# Fitting a helical minibinder to an IclR-ED domain protein

An isoleucine, set among charged side chains on the face of a helix, marks this site on the target, an IclR-ED domain-containing protein from Bacillales. An 80-residue minibinder meets the site with two helices. All structures and outcomes here are computed predictions, untested by experiment.

Target sequence: MNYKILHLFHTHGTPLHIDLILSETDVPRSSLYRQVKKLIEAGLIETVGKGMYAPGWLADEISRVKRDSLDPLIKASLPIMQEINKDSGESVNLTVVNGTKVRVLAHFESMHNLKFSFVEGQILDIFKGASSKVLLANLEEKHRQFLIEYNLTPEEGKALNQEIEHIRKAGYSITNSEVDDNAIGISVPILSGGKYILGGLSIAGPAFRIKEDNINTYIEKLKEGAIDIALHLE

Starting binder: HHYNRESFSPETREELDELEEEIEHAESQHRFYSRVAAKRLERATSASELARVERIASLADDFLEEKEELEARMERVLSS

Predicted complex (target, then binder):
């Protein structure tokens, strides 16, 4: 039940009034006060007024630790992303899972005038595009199924799970026109120890430049780059 | 991987299906990292490059070991 209280900060912001928490959680008032007390004692929430709660010091510290844990990935990735950007001439992205979404951590823009641009910190749909699908395919299975079941119909989930199986076997995802019309996305996972998803490494560009005769070259560049990133971190 | 699936309970069939998927994945990863290691070894000229090849080959070996462990687990399930 503590998880539902913390989730309300995501859906309703801060501060939360105790009456809102009561209405959203369907628990007896006495049970809720006990849970709130435990969260305050842990430092996950704090009182900011009568019946008013905000995230506490431990929530801030966990967020800082999370952000600091991504710095090595970004630093390891930047030179490799730059090389791939120079070699392909196309946009290159580094992405990570961020809750129920995907976040762009770093971006190198295409050298061409006609291109697909991304912004650092941009949020992407986890169910669309090569970058998102390769991350989804390499999440821990219980986490992946939770995201699918919470957000998709059973029919949509079955279809996506079949696509995920192909992505896991191939070691890459390629999509055409899922995010933008006439855009090709190619993405591979960055895997710690060959197993644990750290992020996604992607090329994006227009379909008239990313064709059958260079797609396999781009897949190989991405796969080799992802290995080098992962080895740098180990 | 040659067995009569219908002779097992639904719970056991689910376990066998999961093991088959894990075995296939481990085999695929073993082959992928083996190929990359071999390709890079052909080009390697420095001690640093050779060290990276050795690390990639170690990943390939880890996946082979995992595959063998999963196959042993599957055999135990099939014989129980």
């Amino acid at each position: 039940m503590n998880y539902k209280i913390l989730h309300l900060f995501h859906t309703h912001g801060t501060p939360l009034h105790i009456d809102l928490i009561l209405s959203e959680t369907d628990v007896p008032r006495s049970s809720l006060y006990r849970q709130v007390k435990k969260l305050i004692e842990a430092g996950l929430i704090e009182t900011v007024g009568k019946g008013m709660y905000a995230p506490g010091w431990l929530a801030d510290e966990i967020s800082r630790v999370k952000r600091d844990s991504l710095d090595p990935l970004i630093k390891a990735s930047l030179p490799i992303m730059q090389e791939i950007n120079k070699d392909s001439g196309e946009s290159v992205n580094l992405t990570v899972v961020n809750g129920t979404k995907v976040r762009v951590l770093a971006h190198f823009e295409s050298m061409h005038n006609l291109k697909f641009s991304f912004v650092e910190g941009q949020i992407l749909d986890i169910f669309k595009g090569a970058s998102s699908k390769v991350l989804l395919a390499n999440l821990e299975e219980k986490h992946r199924q939770f995201l699918i079941e919470y957000n998709l119909t059973p029919e949509e989930g079955k279809a996506l799970n079949q696509e995920i199986e192909h992505i896991r076997k191939a070691g890459y995802s390629i999509t055409n026109s899922e995010v933008d019309d006439n855009a090709i996305g190619i993405s591979v996972p960055i895997l710690s120890g060959g197993k644990y998803i750290l992020g996604g490494l992607s090329i994006a560009g227009p379909a008239f430049r990313i064709k059958e005769d260079n797609i396999n070259t781009y897949i190989e560049k991405l796969k080799e780059g992802a290995i080098d990133i992962a080895l740098h971190l180990e | 991987h040659h067995y009569n699936r219908e002779s097992f309970s639904p719970e056991t069939r689910e376990e066998l299906d999961e093991l088959e998927e894990e075995i296939e994945h481990a085999e695929s990863q073993h082959r992928f990292y083996s190929r990359v290691a071999a390709k890079r070894l052909e080009r390697a000229t420095s001690a640093s490059e050779l060290a990276r090849v050795e690390r990639i080959a170690s990943l390939a070996d880890d996946f082979l070991e995992e595959k063998e462990e999963l196959e042993a687990r599957m055999e135990r399930v099939l014989s129980s």

At the start, binder F32, Y33 and V36 in helix 1 and I56 in helix 2 surround that isoleucine, target I227. Binder arginines pair with target E224, D228 and E234, while binder L59 and F63 lie along the target's G193–K195 loop.

Every replacement is in the binder. Each variant is built on the baseline, the best design so far, and compared with it.

## The glycine loop and the hydrophobic patch

Problem: Does F63->W + E69->R, in helix 2, gain or lose affinity for the target?

Solution: It loses predicted affinity, so the baseline stays. Binder F63 rests against target G194 and K195, whereas the bulkier tryptophan only grazes G194. Position 69 makes no lasting contact with either side chain. Salt bridges from binder R40 to target E224 and binder E66 to target K195 also disappear. A poorer fit at the loop is plausible, though neither replacement is tested alone.

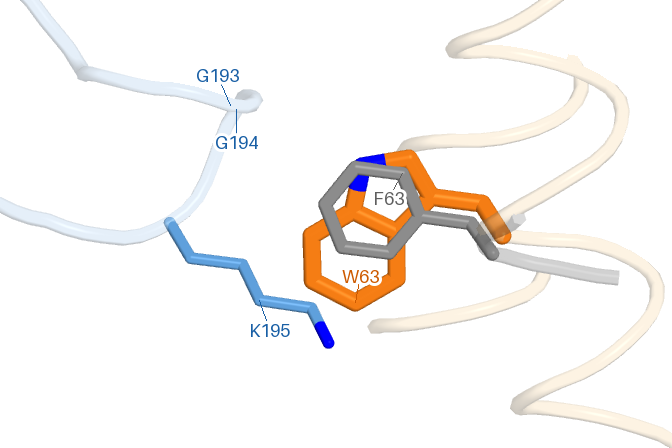
F63->W beside target G193, G194 and K195, with the old side chain gray, the new one orange and target residues blue. Only one of the repeated predictions is pictured each time, with dashes for its possible hydrogen bonds; some don't hold up in repeat predictions, and the text doesn't count them.

Problem: What effect does S28->E + I56->M have on affinity?

Solution: Predicted affinity decreases sharply. In the baseline, binder S28 brushes target K169, and binder I56 sits against target I227 and L231. The variant cannot be placed reliably on the target, so its contacts offer no explanation. Flexible methionine may suit this patch less well than branched isoleucine.

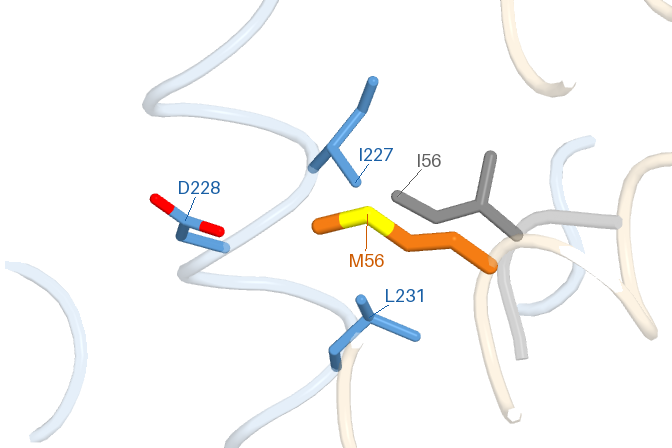
I56->M beside target I227, D228 and L231.

Problem: Should you expect R31->E + F32->L, in helix 1, to boost binding?

Solution: Yes, a large boost is predicted, and this becomes the baseline. Position 31 has no stable contact before or after, and leucine touches target K223 and I227 as phenylalanine does.

The differences lie elsewhere. Binder S28 and Q29 gain hydrogen bonds to the backbone of target K169 and G194, respectively, and binder E21 meets target E165. Binder E24 loses its salt bridge to target K169, and binder R40 and R55 lose their bonds to the target backbone. The helix may settle differently, but neither replacement can take sole credit.

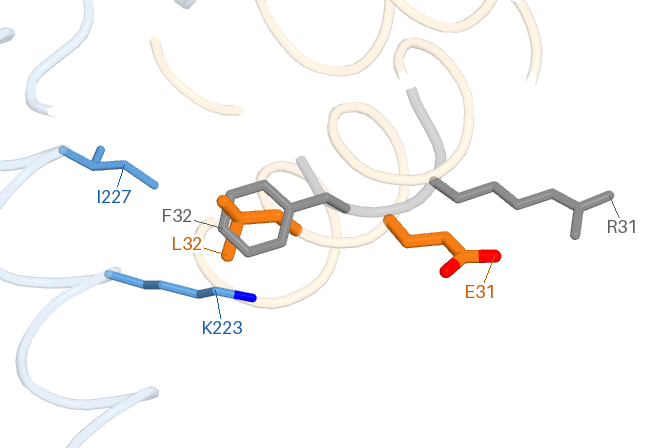
R31->E + F32->L with target K223 and I227.

## The acidic helix and its surroundings

Problem: Does R35->K + K39->T + F63->W gain or lose affinity?

Solution: It is predicted to lose a great deal, and no dependable bound arrangement emerges. In the baseline, binder R35 pairs with target E220, binder K39 with target E224, and binder F63 lies on the loop. Threonine cannot form lysine's salt bridge, and tryptophan at 63 again accompanies a loss, but the cause remains uncertain.

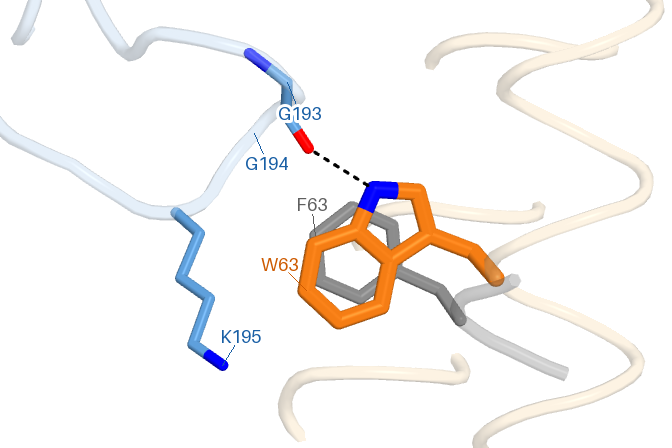
F63->W beside target G193, G194 and K195.

Problem: How does R40->K + E66->D affect affinity?

Solution: There is no discernible effect on computed affinity, so the baseline stays. Binder K40 keeps arginine's salt bridge to target D228 but not to E224. Binder D66 pairs with target K195 as glutamate does, and binder R52 gains contact with target L231. Both replacements preserve charge, which may be why they are tolerated.

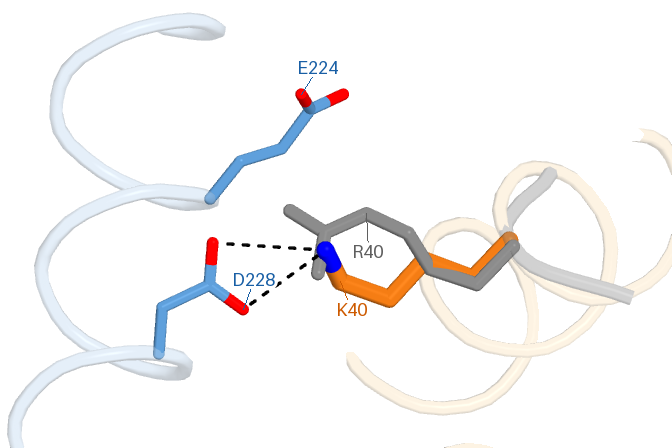
R40->K beside target E224 and D228.

Problem: Is Q29->R + R35->I + I56->F likely to boost binding?

Solution: No, expect a steep decline. The replaced residues supply a hydrogen bond to the backbone of target G194, a salt bridge to target E220, and packing against target I227 and L231, respectively. The variant has no trustworthy placement, so crowding by phenylalanine or the lost charge at 35 can only be guessed at.

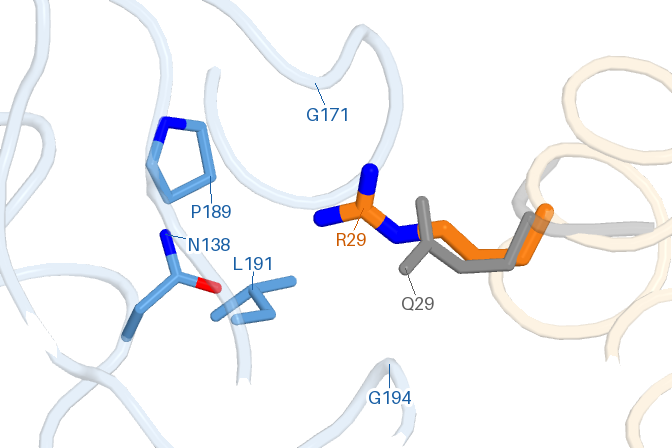
Q29->R near target N138, L191 and G194.

## The flank around target R168

Problem: Does H25->R + R40->K + E66->D gain or lose affinity?

Solution: It gains predicted affinity, and all three replacements enter the baseline. Like histidine, binder R25 in helix 1 lies against target R168, and despite their like charges it adds a hydrogen bond to target N138. Binder K40 bridges to target E224 and D228, binder D66 retains target K195, and binder E24 now touches target K169. Because the other replacements are neutral as a pair, H25->R probably makes the difference.

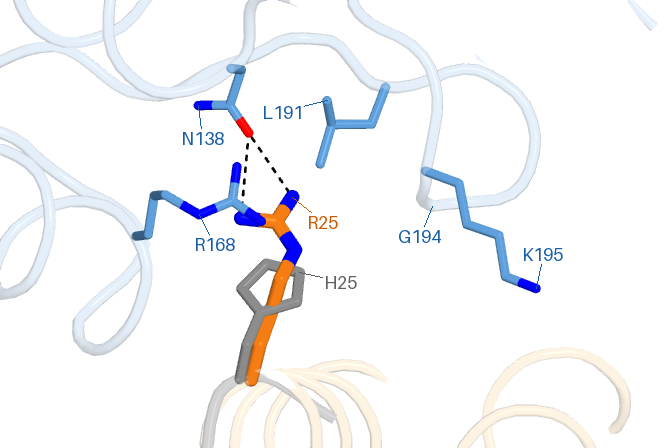
H25->R near target N138 and R168.

Problem: What does E21->A + R25->E + L59->F do to affinity?

Solution: Modelled affinity decreases. Alanine removes a like-charge encounter with target E165 but nearly loses touch with it. Binder E25 trades the hydrogen bond to target N138 for a salt bridge to target R168. Binder F59 keeps target G193 and reaches E234, while binder R52 loses its hydrogen bond to target H232. Better-matched charges evidently do not guarantee a better design.

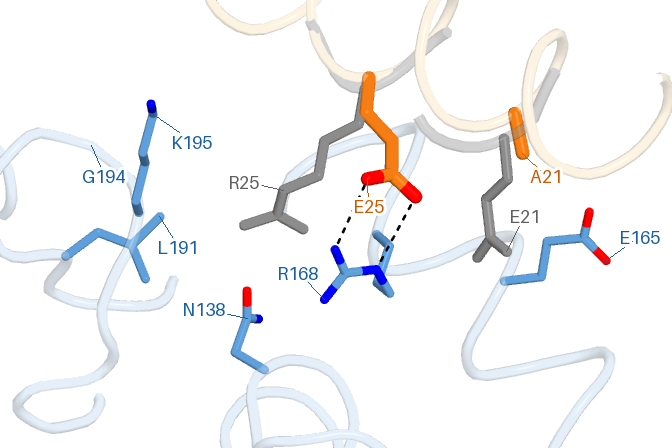
E21->A + R25->E near target N138, E165 and R168.

Problem: Should you expect stronger binding from R25->E + R35->N + R52->S?

Solution: No, a large decline is predicted. Binder E25 again exchanges the bond to target N138 for a bridge to R168. Neutral asparagine at 35 lets go of target E220, and short serine at 52, in helix 2, loses target H232 and only skims L231. The long arginines may provide reach that these replacements lack.

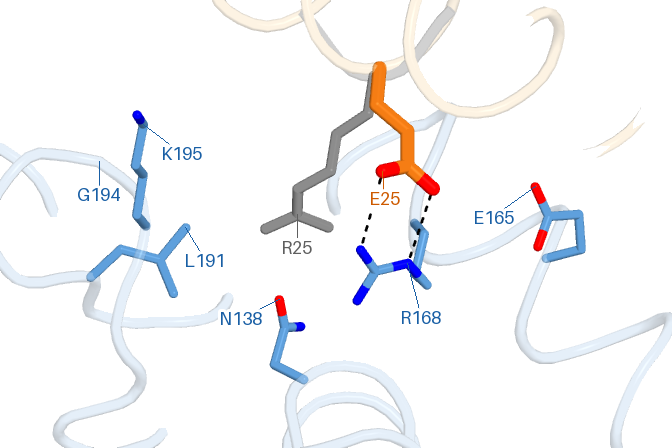
R25->E near target N138, E165 and R168.

## The hydrophobic patch and its charged rim

Problem: Does Y33->I + R35->E + K39->R gain or lose affinity?

Solution: It loses heavily in the prediction. Isoleucine keeps little of tyrosine's contact with target I227, and binder L32 loses I227 too. Binder E35 faces target E220 with a like charge where there was a salt bridge, while position 39 switches from target E224 to E220. Looser central packing and repulsion could both contribute.

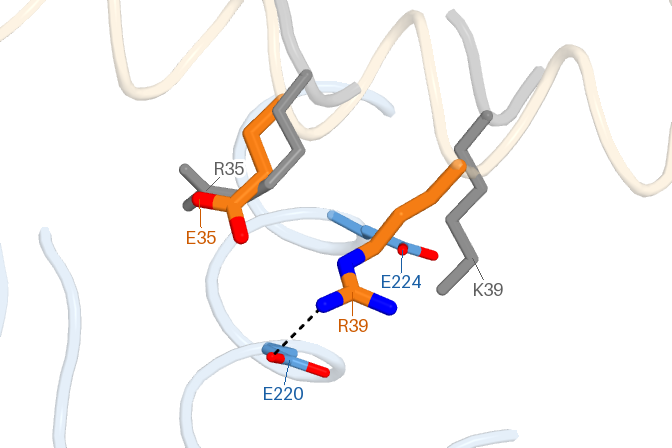
R35->E + K39->R beside target E220 and E224.

Problem: How does affinity respond to E24->N + V36->A + R52->Q?

Solution: Computed affinity decreases. Each side chain is smaller: binder N24 scarcely reaches target K169, binder A36 scarcely reaches target I227, and binder Q52 loses the hydrogen bond to target H232. Binder K40 also loses its bridge to target E224. The cost may be spread across the interface.

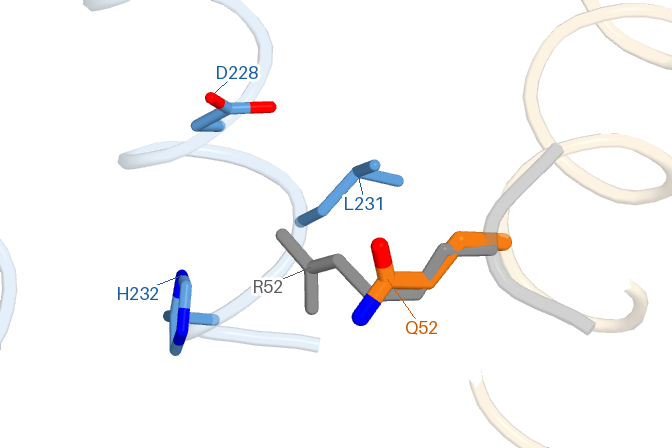
R52->Q near target D228, L231 and H232.

Problem: Would you expect V36->S + R55->L to boost binding?

Solution: No, expect a large drop. Serine gives up valine's nonpolar contact with target I227 for a hydrogen bond to target E224. Leucine at 55, in helix 2, still touches target L231 but cannot pair with E234. As with alanine at 36, uncovering target I227 is a plausible cost, here alongside a lost salt bridge.

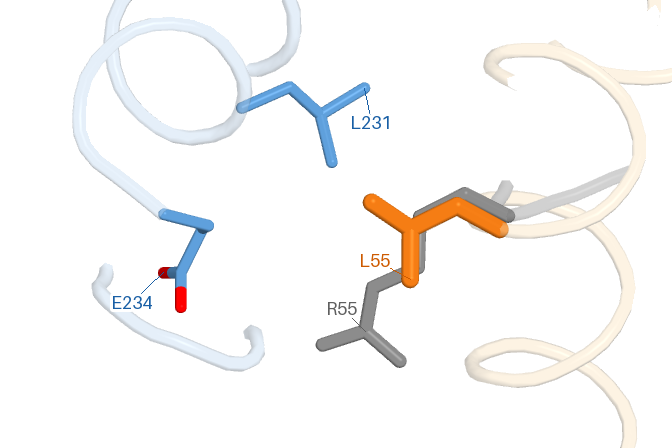
R55->L beside target L231 and E234.

## The loop and the flank

Problem: Does Q29->L + L59->R gain or lose affinity?

Solution: It loses much of its predicted affinity. Leucine's side chain cannot make glutamine's hydrogen bond to the backbone of target G194. Arginine at 59 leaves target G193 for a salt bridge with E234. Binder contacts with target K169, K195 and H232 also thin out. Together, these changes suggest that a new charge pair does not repay a looser hold on the loop.

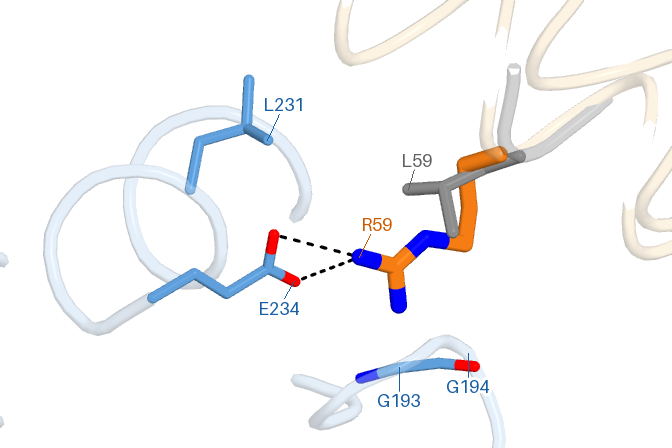
L59->R near target G193, G194, L231 and E234.

Problem: What effect does E21->Y + E24->R + D66->W have on affinity?

Solution: Predicted affinity decreases greatly. Tyrosine keeps contact with target E165 and extends to R168, but binder R24 loses target K169, and binder W66 forfeits the salt bridge to target K195. Those target lysines probably prefer the acidic partners they have in the baseline.

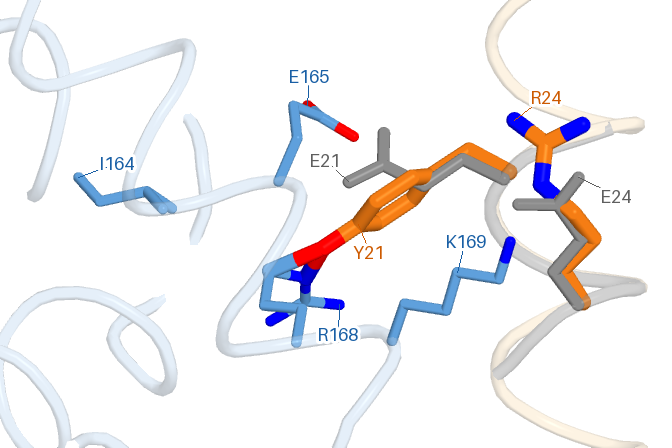
E21->Y + E24->R near target E165, R168 and K169.

Problem: Should you expect E21->V + K39->R to boost binding?

Solution: Yes, a boost is predicted, and both replacements are kept. Valine removes the like charge beside target E165 while resting against both E165 and K169. Arginine keeps lysine's bridge to target E224 and adds target E220. Binder R25 gains a hydrogen bond to the backbone of target R168 and binder V36 meets target E224, though binder F63 leaves target K195. Either replacement could help, and K39->R also appears in an earlier, much poorer variant, so its company seems to matter.

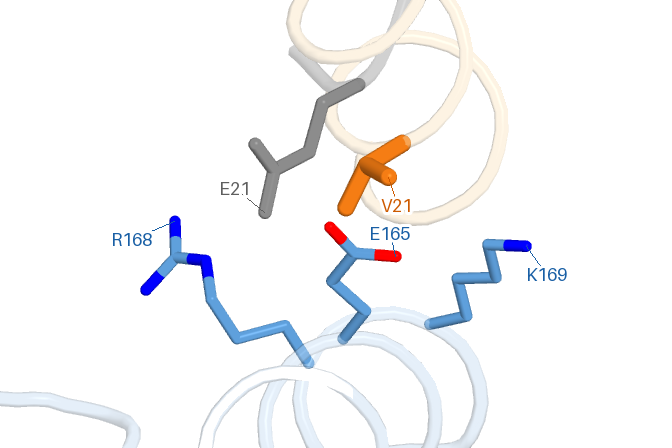
E21->V near target E165, R168 and K169.

## The whole interface

This last variant is the best overall, with predicted binding far better than the start. It carries E21->V + H25->R + R31->E + F32->L + K39->R + R40->K + E66->D.

Final binder: HHYNRESFSPETREELDELEVEIERAESQHELYSRVAARKLERATSASELARVERIASLADDFLEDKEELEARMERVLSS

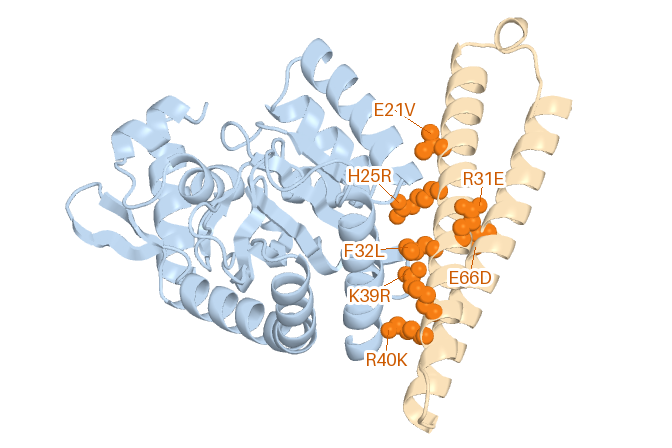
The final complex, with the target pale blue, the binder pale orange and side chains that differ from the start as orange spheres.

Because replacements come in groups, preferences at single positions are inferences. At the centre, the predictions favor hydrophobic cover for target I227 and L231 from binder L32, Y33, V36 and I56. Around it, they favor long, positive side chains: binder R35, R39 and K40 facing target E220, E224 and D228, and binder R52 and R55 reaching target H232 and E234.

At the loop, they favor a hydrogen-bond donor such as binder Q29, packing from binder L59 and F63, and either acidic residue at 66 for target K195. On the flank, they favor a compact nonpolar residue at binder position 21, glutamate at 24 and serine at 28 for target K169, and arginine at 25 for target N138.

The predictions disfavor variants that shrink binder V36, replace Y33 with isoleucine, put methionine or phenylalanine at 56, place tryptophan at 63 or 66, or strip positive charge from the rim. They also warn against buying a new salt bridge at the price of an existing hydrogen bond or close packing.